# Fitting a Helical Minibinder to a Lysine- and Arginine-Rich Surface

A surface rich in lysine and arginine poses an awkward problem of recognition. Its side chains are long, flexible and well hydrated, so a partner must repay the cost of ordering them and displacing their water. The target here, a DUF5666 domain-containing protein from Planctomedia-like bacterial stock, presented such a site to a 74-residue minibinder. All structures and binding effects described here came from calculation rather than experiment.

Target sequence (Planctomycetia): MASTRGLVRVGAALATALAVVMGSAFADEIFGVITKVDPAARKITVVEKKTDKESVLEVADDALFVTPKDEAGSKVDLKKLEDRIAKAKERNANSKGITAKVTHDGGKVSKIEAVAKKKAAAPAE

Starting binder: SFAAVMKLVEGMSDEEAEDFLAYLDIILNDLEDEIEKAPEGSPEQKELKKLLKEVEEFFSLFLKAMEAKKARNQ

The binder's second helix supplied most of the starting interface. Its Asp25, Asp30, Glu32, Asp33 and Glu36 formed salt bridges along a target helix bearing Lys80, Arg84, Lys87 and Arg91, while its Ala22 and Ile26 lay against target loops. From the third helix, Phe59 and Leu63 reached target Asn92. Each round modified the working design, the best sequence found up to that point.

## 1. Positions 21, 22 and 30

The first round combined leucine 21 to glutamine, alanine 22 to lysine and aspartate 30 to glutamate, and came out far behind in the prediction. The variant could not be placed reliably on the target. Binder Ala22 had rested on target Ala116, and binder Asp30 had bonded to target Thr67 and Arg84. Longer side chains may have fitted poorly, but no single replacement could be blamed.

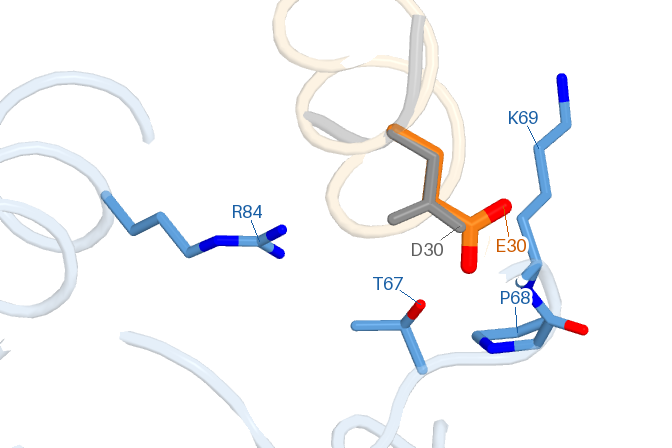
Aspartate 30 to glutamate, laid onto the earlier pose, with the old side chain gray, the new one orange, and target Thr67, Pro68, Lys69 and Arg84 blue. Only one of the repeated predictions is pictured each time, with dashes for its possible hydrogen bonds; the text counts only contacts that most of the models share.

## 2. Positions 19 and 29

Aspartate 19 to arginine, with asparagine 29 to phenylalanine, was strongly disfavored by the calculation. No dependable pose emerged. Binder Asp19 had lain against target Lys117, and binder Asn29 had hydrogen-bonded to target Arg91. Charge repulsion, or a bulky ring unable to keep that bond, could have been responsible.

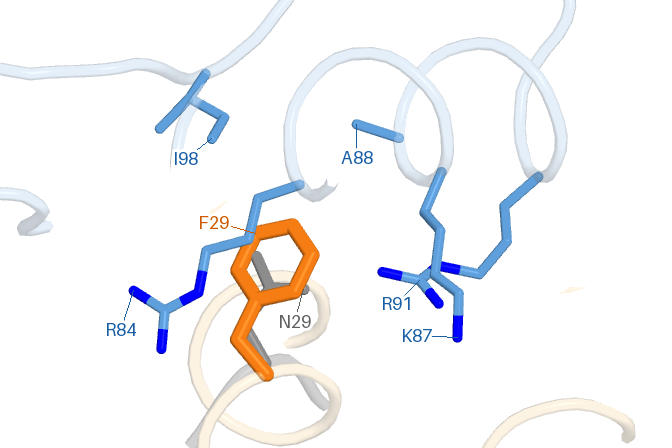
Asparagine 29 to phenylalanine, with target Arg84, Lys87, Ala88, Arg91 and Ile98.

## 3. Position 32

Glutamate 32 to tryptophan ranked lower. The glutamate had formed salt bridges with target Lys87 and Arg91, whereas the indole only leaned on Lys87. Nonpolar contact apparently could not repay the lost charge pairing.

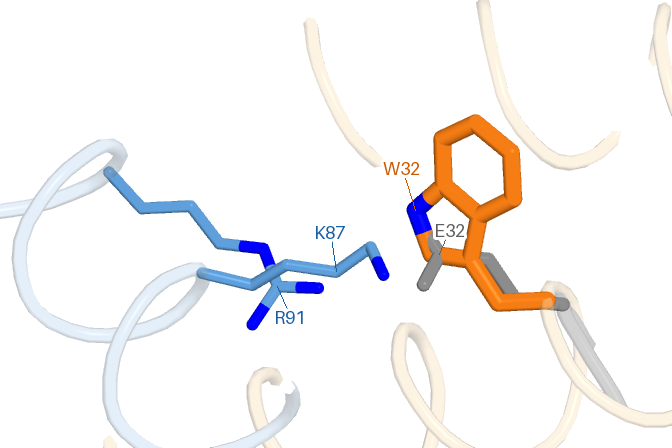
Glutamate 32 to tryptophan, beside target Lys87 and Arg91.

## 4. Positions 19 and 21

Together, aspartate 19 to asparagine and leucine 21 to methionine were computed to be unfavorable. Residue 19 still met target Lys117, and residue 21 still grazed target Asn92. Elsewhere, binder Asp30 lost its salt bridge to target Arg84 and binder Phe59 left Asn92, so the cost may have been indirect.

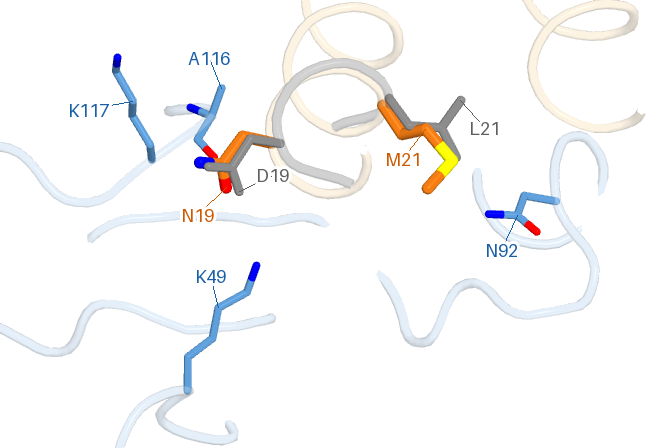
Aspartate 19 to asparagine and leucine 21 to methionine, with target Lys49, Asn92, Ala116 and Lys117.

## 5. Positions 36 and 59

The pairing of glutamate 36 to asparagine with phenylalanine 59 to tyrosine came out behind in the prediction. The tyrosine kept the ring's contacts with target Arg91 and Asn92, but the neutral asparagine gave up a salt bridge to target Lys80. Binder Asp30 again lost its bridge to target Arg84. Weaker charge pairing was a plausible cause, though the replacements were not separated.

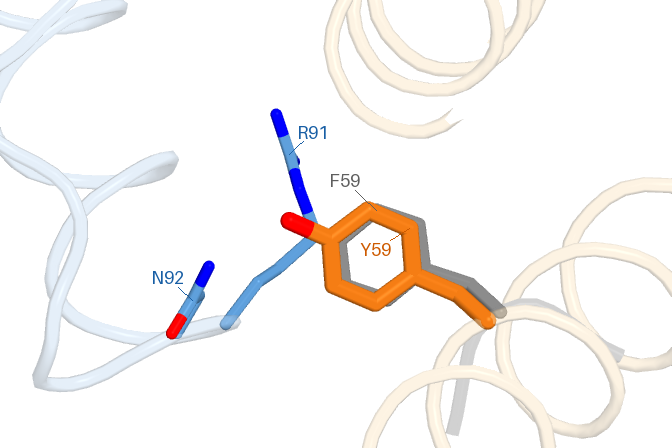
Phenylalanine 59 to tyrosine, near target Arg91 and Asn92.

## 6. Position 29

Asparagine 29 to leucine was disfavored by the calculation. Leucine stayed against target Arg84 and reached target Phe65, but could not hydrogen-bond to target Arg91. Binder Asp30 also lost its bridge to Arg84, and binder Glu32 its packing against target Lys87. A polar group seemed worth more here than added hydrophobic surface.

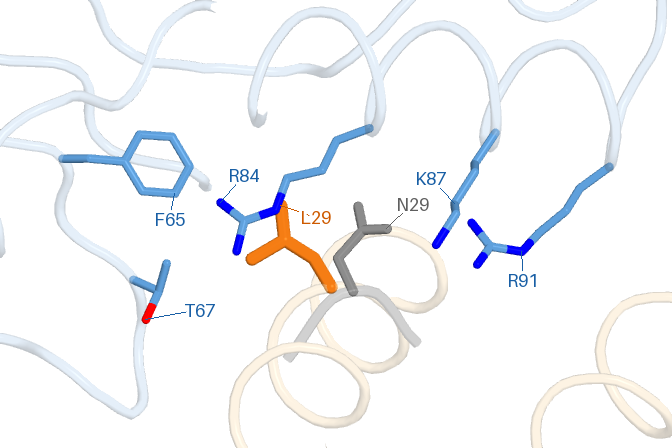
Asparagine 29 to leucine, among target Phe65, Thr67, Arg84, Lys87 and Arg91.

## 7. Position 55

Valine 55 to tyrosine, in the third helix, ranked higher and gave a new working design. Neither side chain held a steady contact with the target, although binder Asp30 gained a hydrogen bond to the backbone of target Lys69. The larger ring may have adjusted how the binder sat, but its own contacts did not explain the gain.

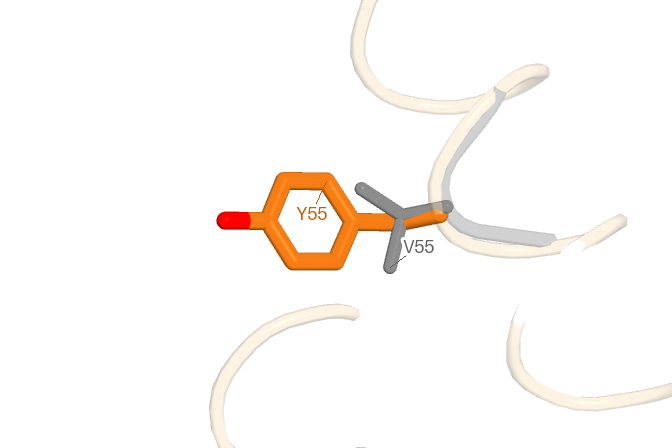
Valine 55 to tyrosine, with no target residue near enough to be drawn.

## 8. Positions 23 and 32

Tyrosine 23 to phenylalanine, with glutamate 32 to arginine, was computed to be highly unfavorable. The variant's placement was uncertain. Binder Tyr23 had only brushed target Ala116, whereas binder Glu32 had paired with target Lys87 and Arg91. Setting a cation against those cations was the likelier cause, though it was not tested alone.

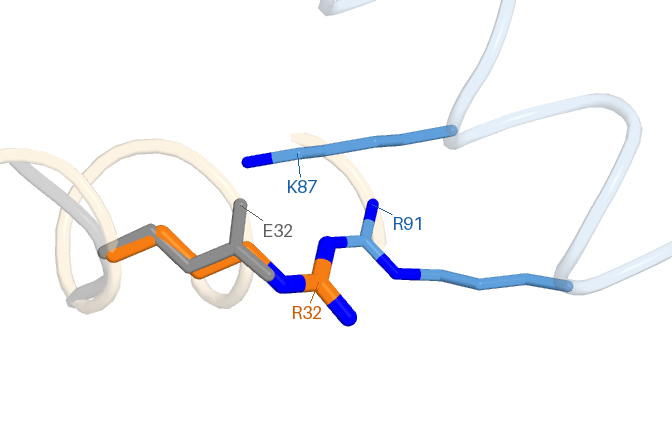
Glutamate 32 to arginine, superimposed on the earlier pose, with target Lys87 and Arg91.

## 9. Positions 26 and 36

With isoleucine 26 to asparagine and glutamate 36 to lysine, the design ranked about level, and neither replacement was kept. The asparagine retained contact with target Pro68 and Ala114 and hydrogen-bonded to the Ala114 backbone, but left target Val115 and Ala116. The salt bridge to target Lys80 disappeared. New contacts, including a bridge from binder Glu34 to target Lys69, may have offset these losses.

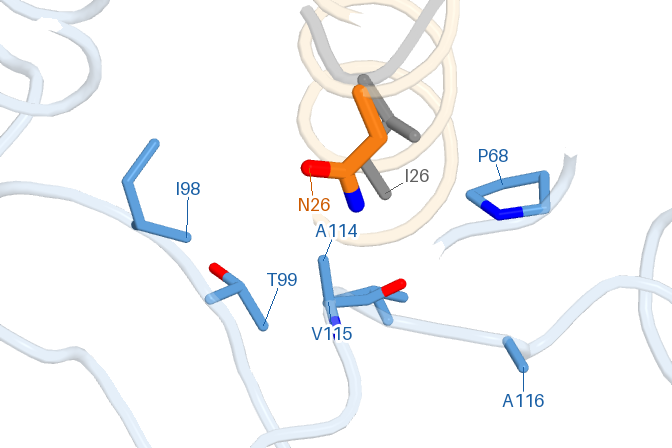
Isoleucine 26 to asparagine, with target Pro68, Thr99, Ala114, Val115 and Ala116.

## 10. Positions 22 and 25

Alanine 22 to methionine and aspartate 25 to lysine together came out far behind in the prediction, leaving no trustworthy pose. Binder Asp25 had sat on target Ala88 and paired with target Arg91, which a lysine would be expected to repel. Methionine may also have crowded the space beside target Ala116.

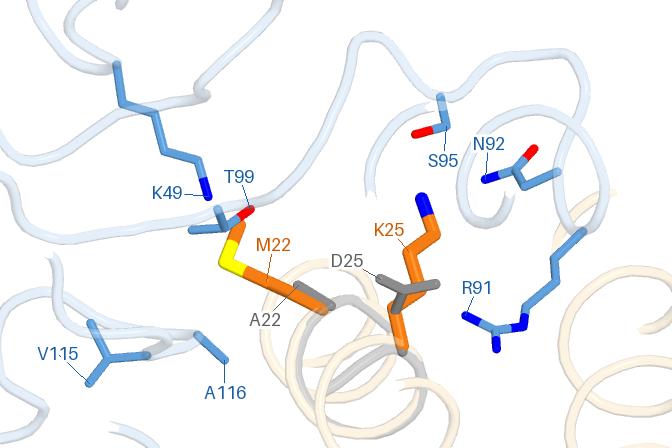
Aspartate 25 to lysine and alanine 22 to methionine, laid onto the earlier pose, with target Arg91, Asn92, Thr99 and Ala116.

## 11. Positions 21 and 32

Leucine 21 to phenylalanine, combined with glutamate 32 to alanine, ranked much lower. Residue 21 remained marginal at target Asn92, while alanine forfeited the salt bridges to target Lys87 and Arg91. Binder Asp19 lost a bridge to target Lys49, and binder Asp30 its hydrogen bonds to target Thr67 and Lys69. Read alongside rounds 3 and 8, this pointed to a need for the carboxylate at position 32.

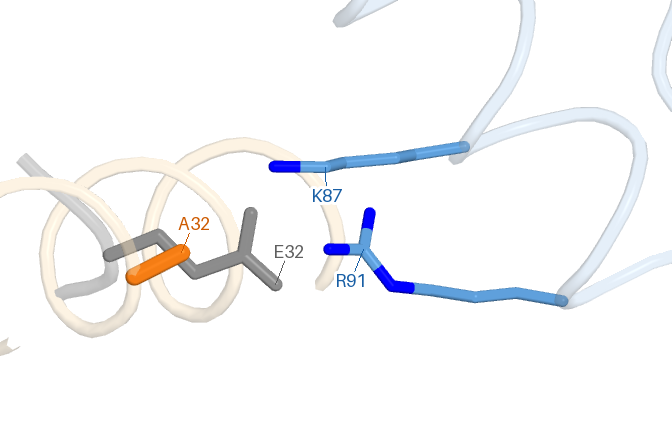
Glutamate 32 to alanine, beside target Lys87 and Arg91.

## 12. Position 19

Aspartate 19 to leucine was computed to be unfavorable. The aspartate had bridged to target Lys49 and rested on target Lys117, but leucine only skimmed the target's Phe31, Thr99 and Val115. In this pose, an ion pair seemed to have been traded for very little hydrophobic burial.

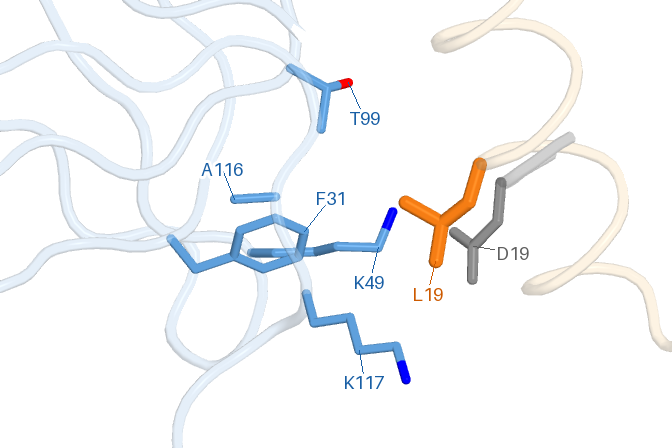
Aspartate 19 to leucine, with target Phe31, Lys49, Thr99 and Lys117.

## 13. Position 19 again

Aspartate 19 to glutamate left the ranking essentially unchanged and was not adopted. Glutamate kept the charge and the contact with target Lys117, but not the bridge to target Lys49. Binder Asp30 lost its hydrogen bonds to target Thr67 and Lys69, while binder Glu34 gained a bridge to Lys69. The lost interactions therefore appeared replaceable.

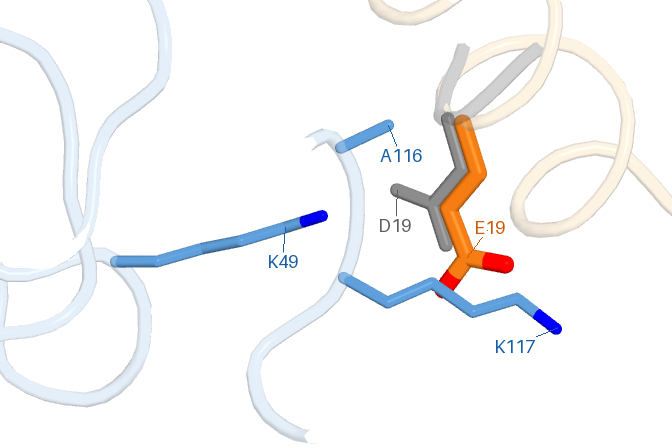
Aspartate 19 to glutamate, near target Lys49, Ala116 and Lys117.

## 14. Position 34

Glutamate 34 to lysine was disfavored by the calculation. The glutamate had scarcely reached target Lys69, but its replacement put a like charge close by. Binder Asp30 lost its bonds to target Thr67, Lys69 and Arg84, suggesting that repulsion at the rim had disturbed the neighboring polar network.

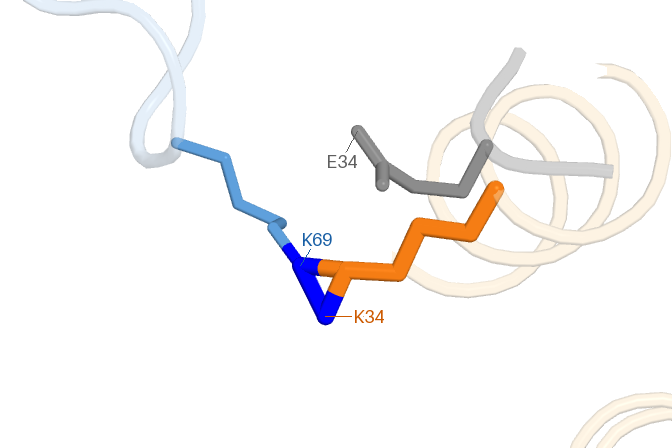
Glutamate 34 to lysine, beside target Lys69.

## 15. Positions 26 and 29

Isoleucine 26 to alanine, with asparagine 29 to serine, came out ahead in the prediction, and both entered the working design. Alanine kept only the contact with target Pro68. Serine, like asparagine, lay on target Arg84 and hydrogen-bonded to target Arg91.

The pose shifted, bringing binder Ala22 onto target Thr99 and binder Tyr23 and Ile27 onto Pro68, although binder Asp33 lost its bridge to target Lys80. The smaller side chains may jointly have let the helix settle more closely.

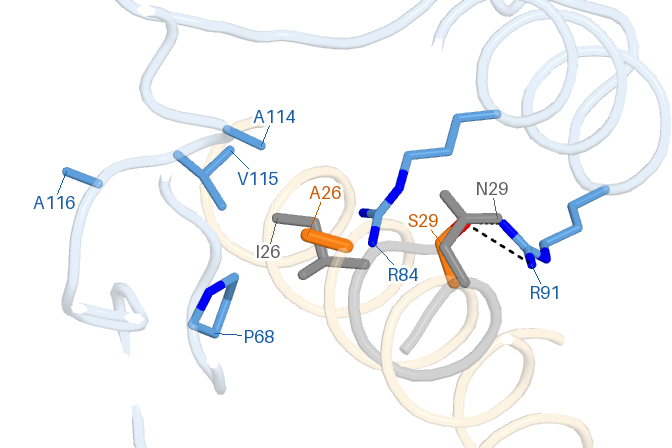
Isoleucine 26 to alanine and asparagine 29 to serine, with target Pro68, Arg84, Arg91 and Ala114 through Ala116.

## 16. Position 63

Leucine 63 to histidine ranked lower. Both side chains lay against target Asn92, so the contacts offered no explanation. The more polar imidazole may have been costlier to withdraw from water.

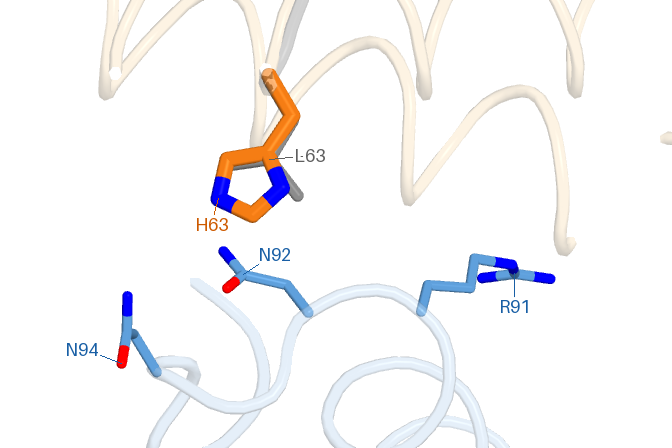
Leucine 63 to histidine, near target Arg91, Asn92 and Asn94.

## 17. Positions 19, 20 and 51

The combination of aspartate 19 to leucine, phenylalanine 20 to tyrosine and leucine 51 to glutamate was favored by the calculation, and all three were carried forward. Residue 19 exchanged its bridge to target Lys49 for packing against target Phe31. Residue 20 left target Ala120 and merely grazed target Ala121. Binder Glu51 came just within reach of target Lys69, which gained contact with binder Leu31 and lost its bridge to binder Glu34.

The same leucine had ranked lower in round 12. The shifted pose may now have given it a proper hydrophobic partner, but the gain could be assigned only to the group.

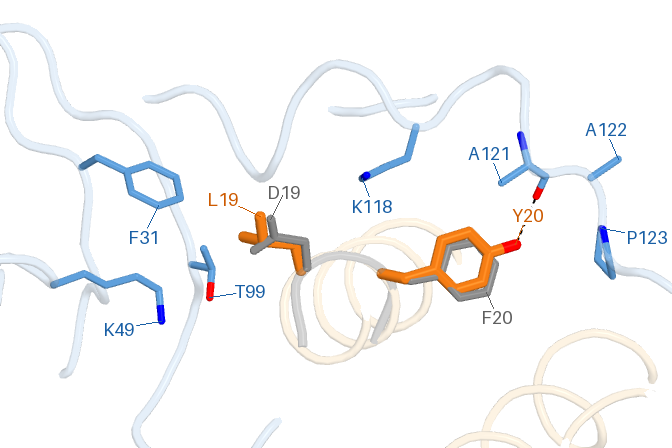
Phenylalanine 20 to tyrosine and aspartate 19 to leucine, with target Phe31, Lys49, Thr99, Lys118 and Ala121.

## 18. Positions 34, 36 and 50

Glutamate 34 to methionine, glutamate 36 to lysine and lysine 50 to glutamine came out about even in the prediction, so the working design stood. Methionine settled against target Lys69, and residue 50 still had no steady target contact. Residue 36 lost its bridge to target Lys80, which now had binder Lys37 close by. Better packing and poorer charge matching may have cancelled.

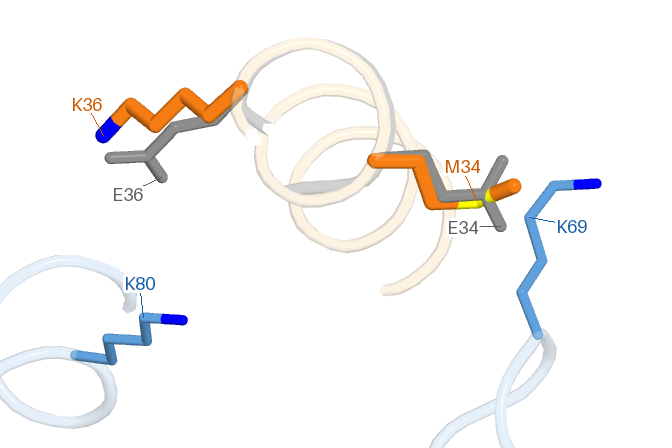
Glutamate 34 to methionine and glutamate 36 to lysine, with target Lys69 and Lys80.

## The resulting design

The best design overall came from round 17 and ranked far higher than the start, with a confidently predicted interface. It carried valine 55 to tyrosine, isoleucine 26 to alanine, asparagine 29 to serine, aspartate 19 to leucine, phenylalanine 20 to tyrosine and leucine 51 to glutamate.

Final binder: SFAAVMKLVEGMSDEEAELYLAYLDAILSDLEDEIEKAPEGSPEQKELKKELKEYEEFFSLFLKAMEAKKARNQ

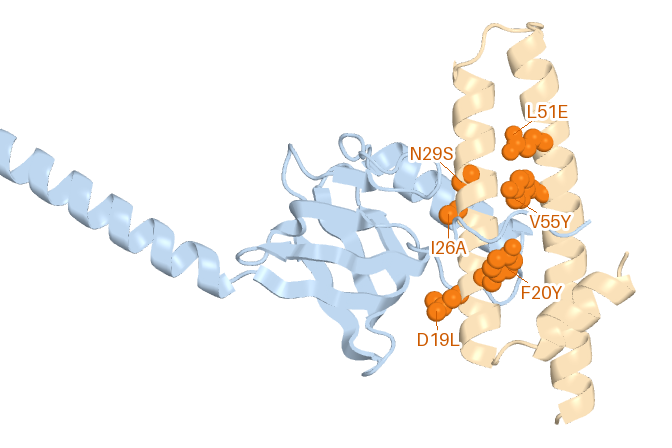
The whole final complex, with the target pale blue, the binder pale orange and the side chains that differ from the start as orange spheres.

## What the target asked of a binder

The predictions favored an acidic face opposite the target's basic helix. Binder Asp25 paired with target Arg91, Asp30 with target Arg84, Glu32 with target Lys87 and Arg91, and Asp33 with target Lys80 and Arg84. The evidence was firmest for Glu32, since every variant lacking it ranked lower. Loss of the Asp30 salt bridge also repeatedly accompanied lower rankings. Binder Glu36 seemed more dispensable, as lysine there was tolerated in combination with other replacements.

Near the middle of the binder's second helix, the calculation favored small residues: alanine at 22 and 26, and a hydrogen-bonding serine at 29. Larger side chains packed around them, with binder Tyr23 and Ile27 on target Pro68 and, in the shifted pose, binder Leu19 on target Phe31. The third helix placed Tyr55 and Phe58 on target Pro123, Phe59 on target Arg91 and Leu63 on target Asn92.

The predictions argued against lysine at binder position 34, hydrophobic side chains at 29, histidine at 63 and removal of the acid at 32. On the less certain evidence of combined replacements, they also disfavored positive charge at 19 or 25 and long side chains at 22.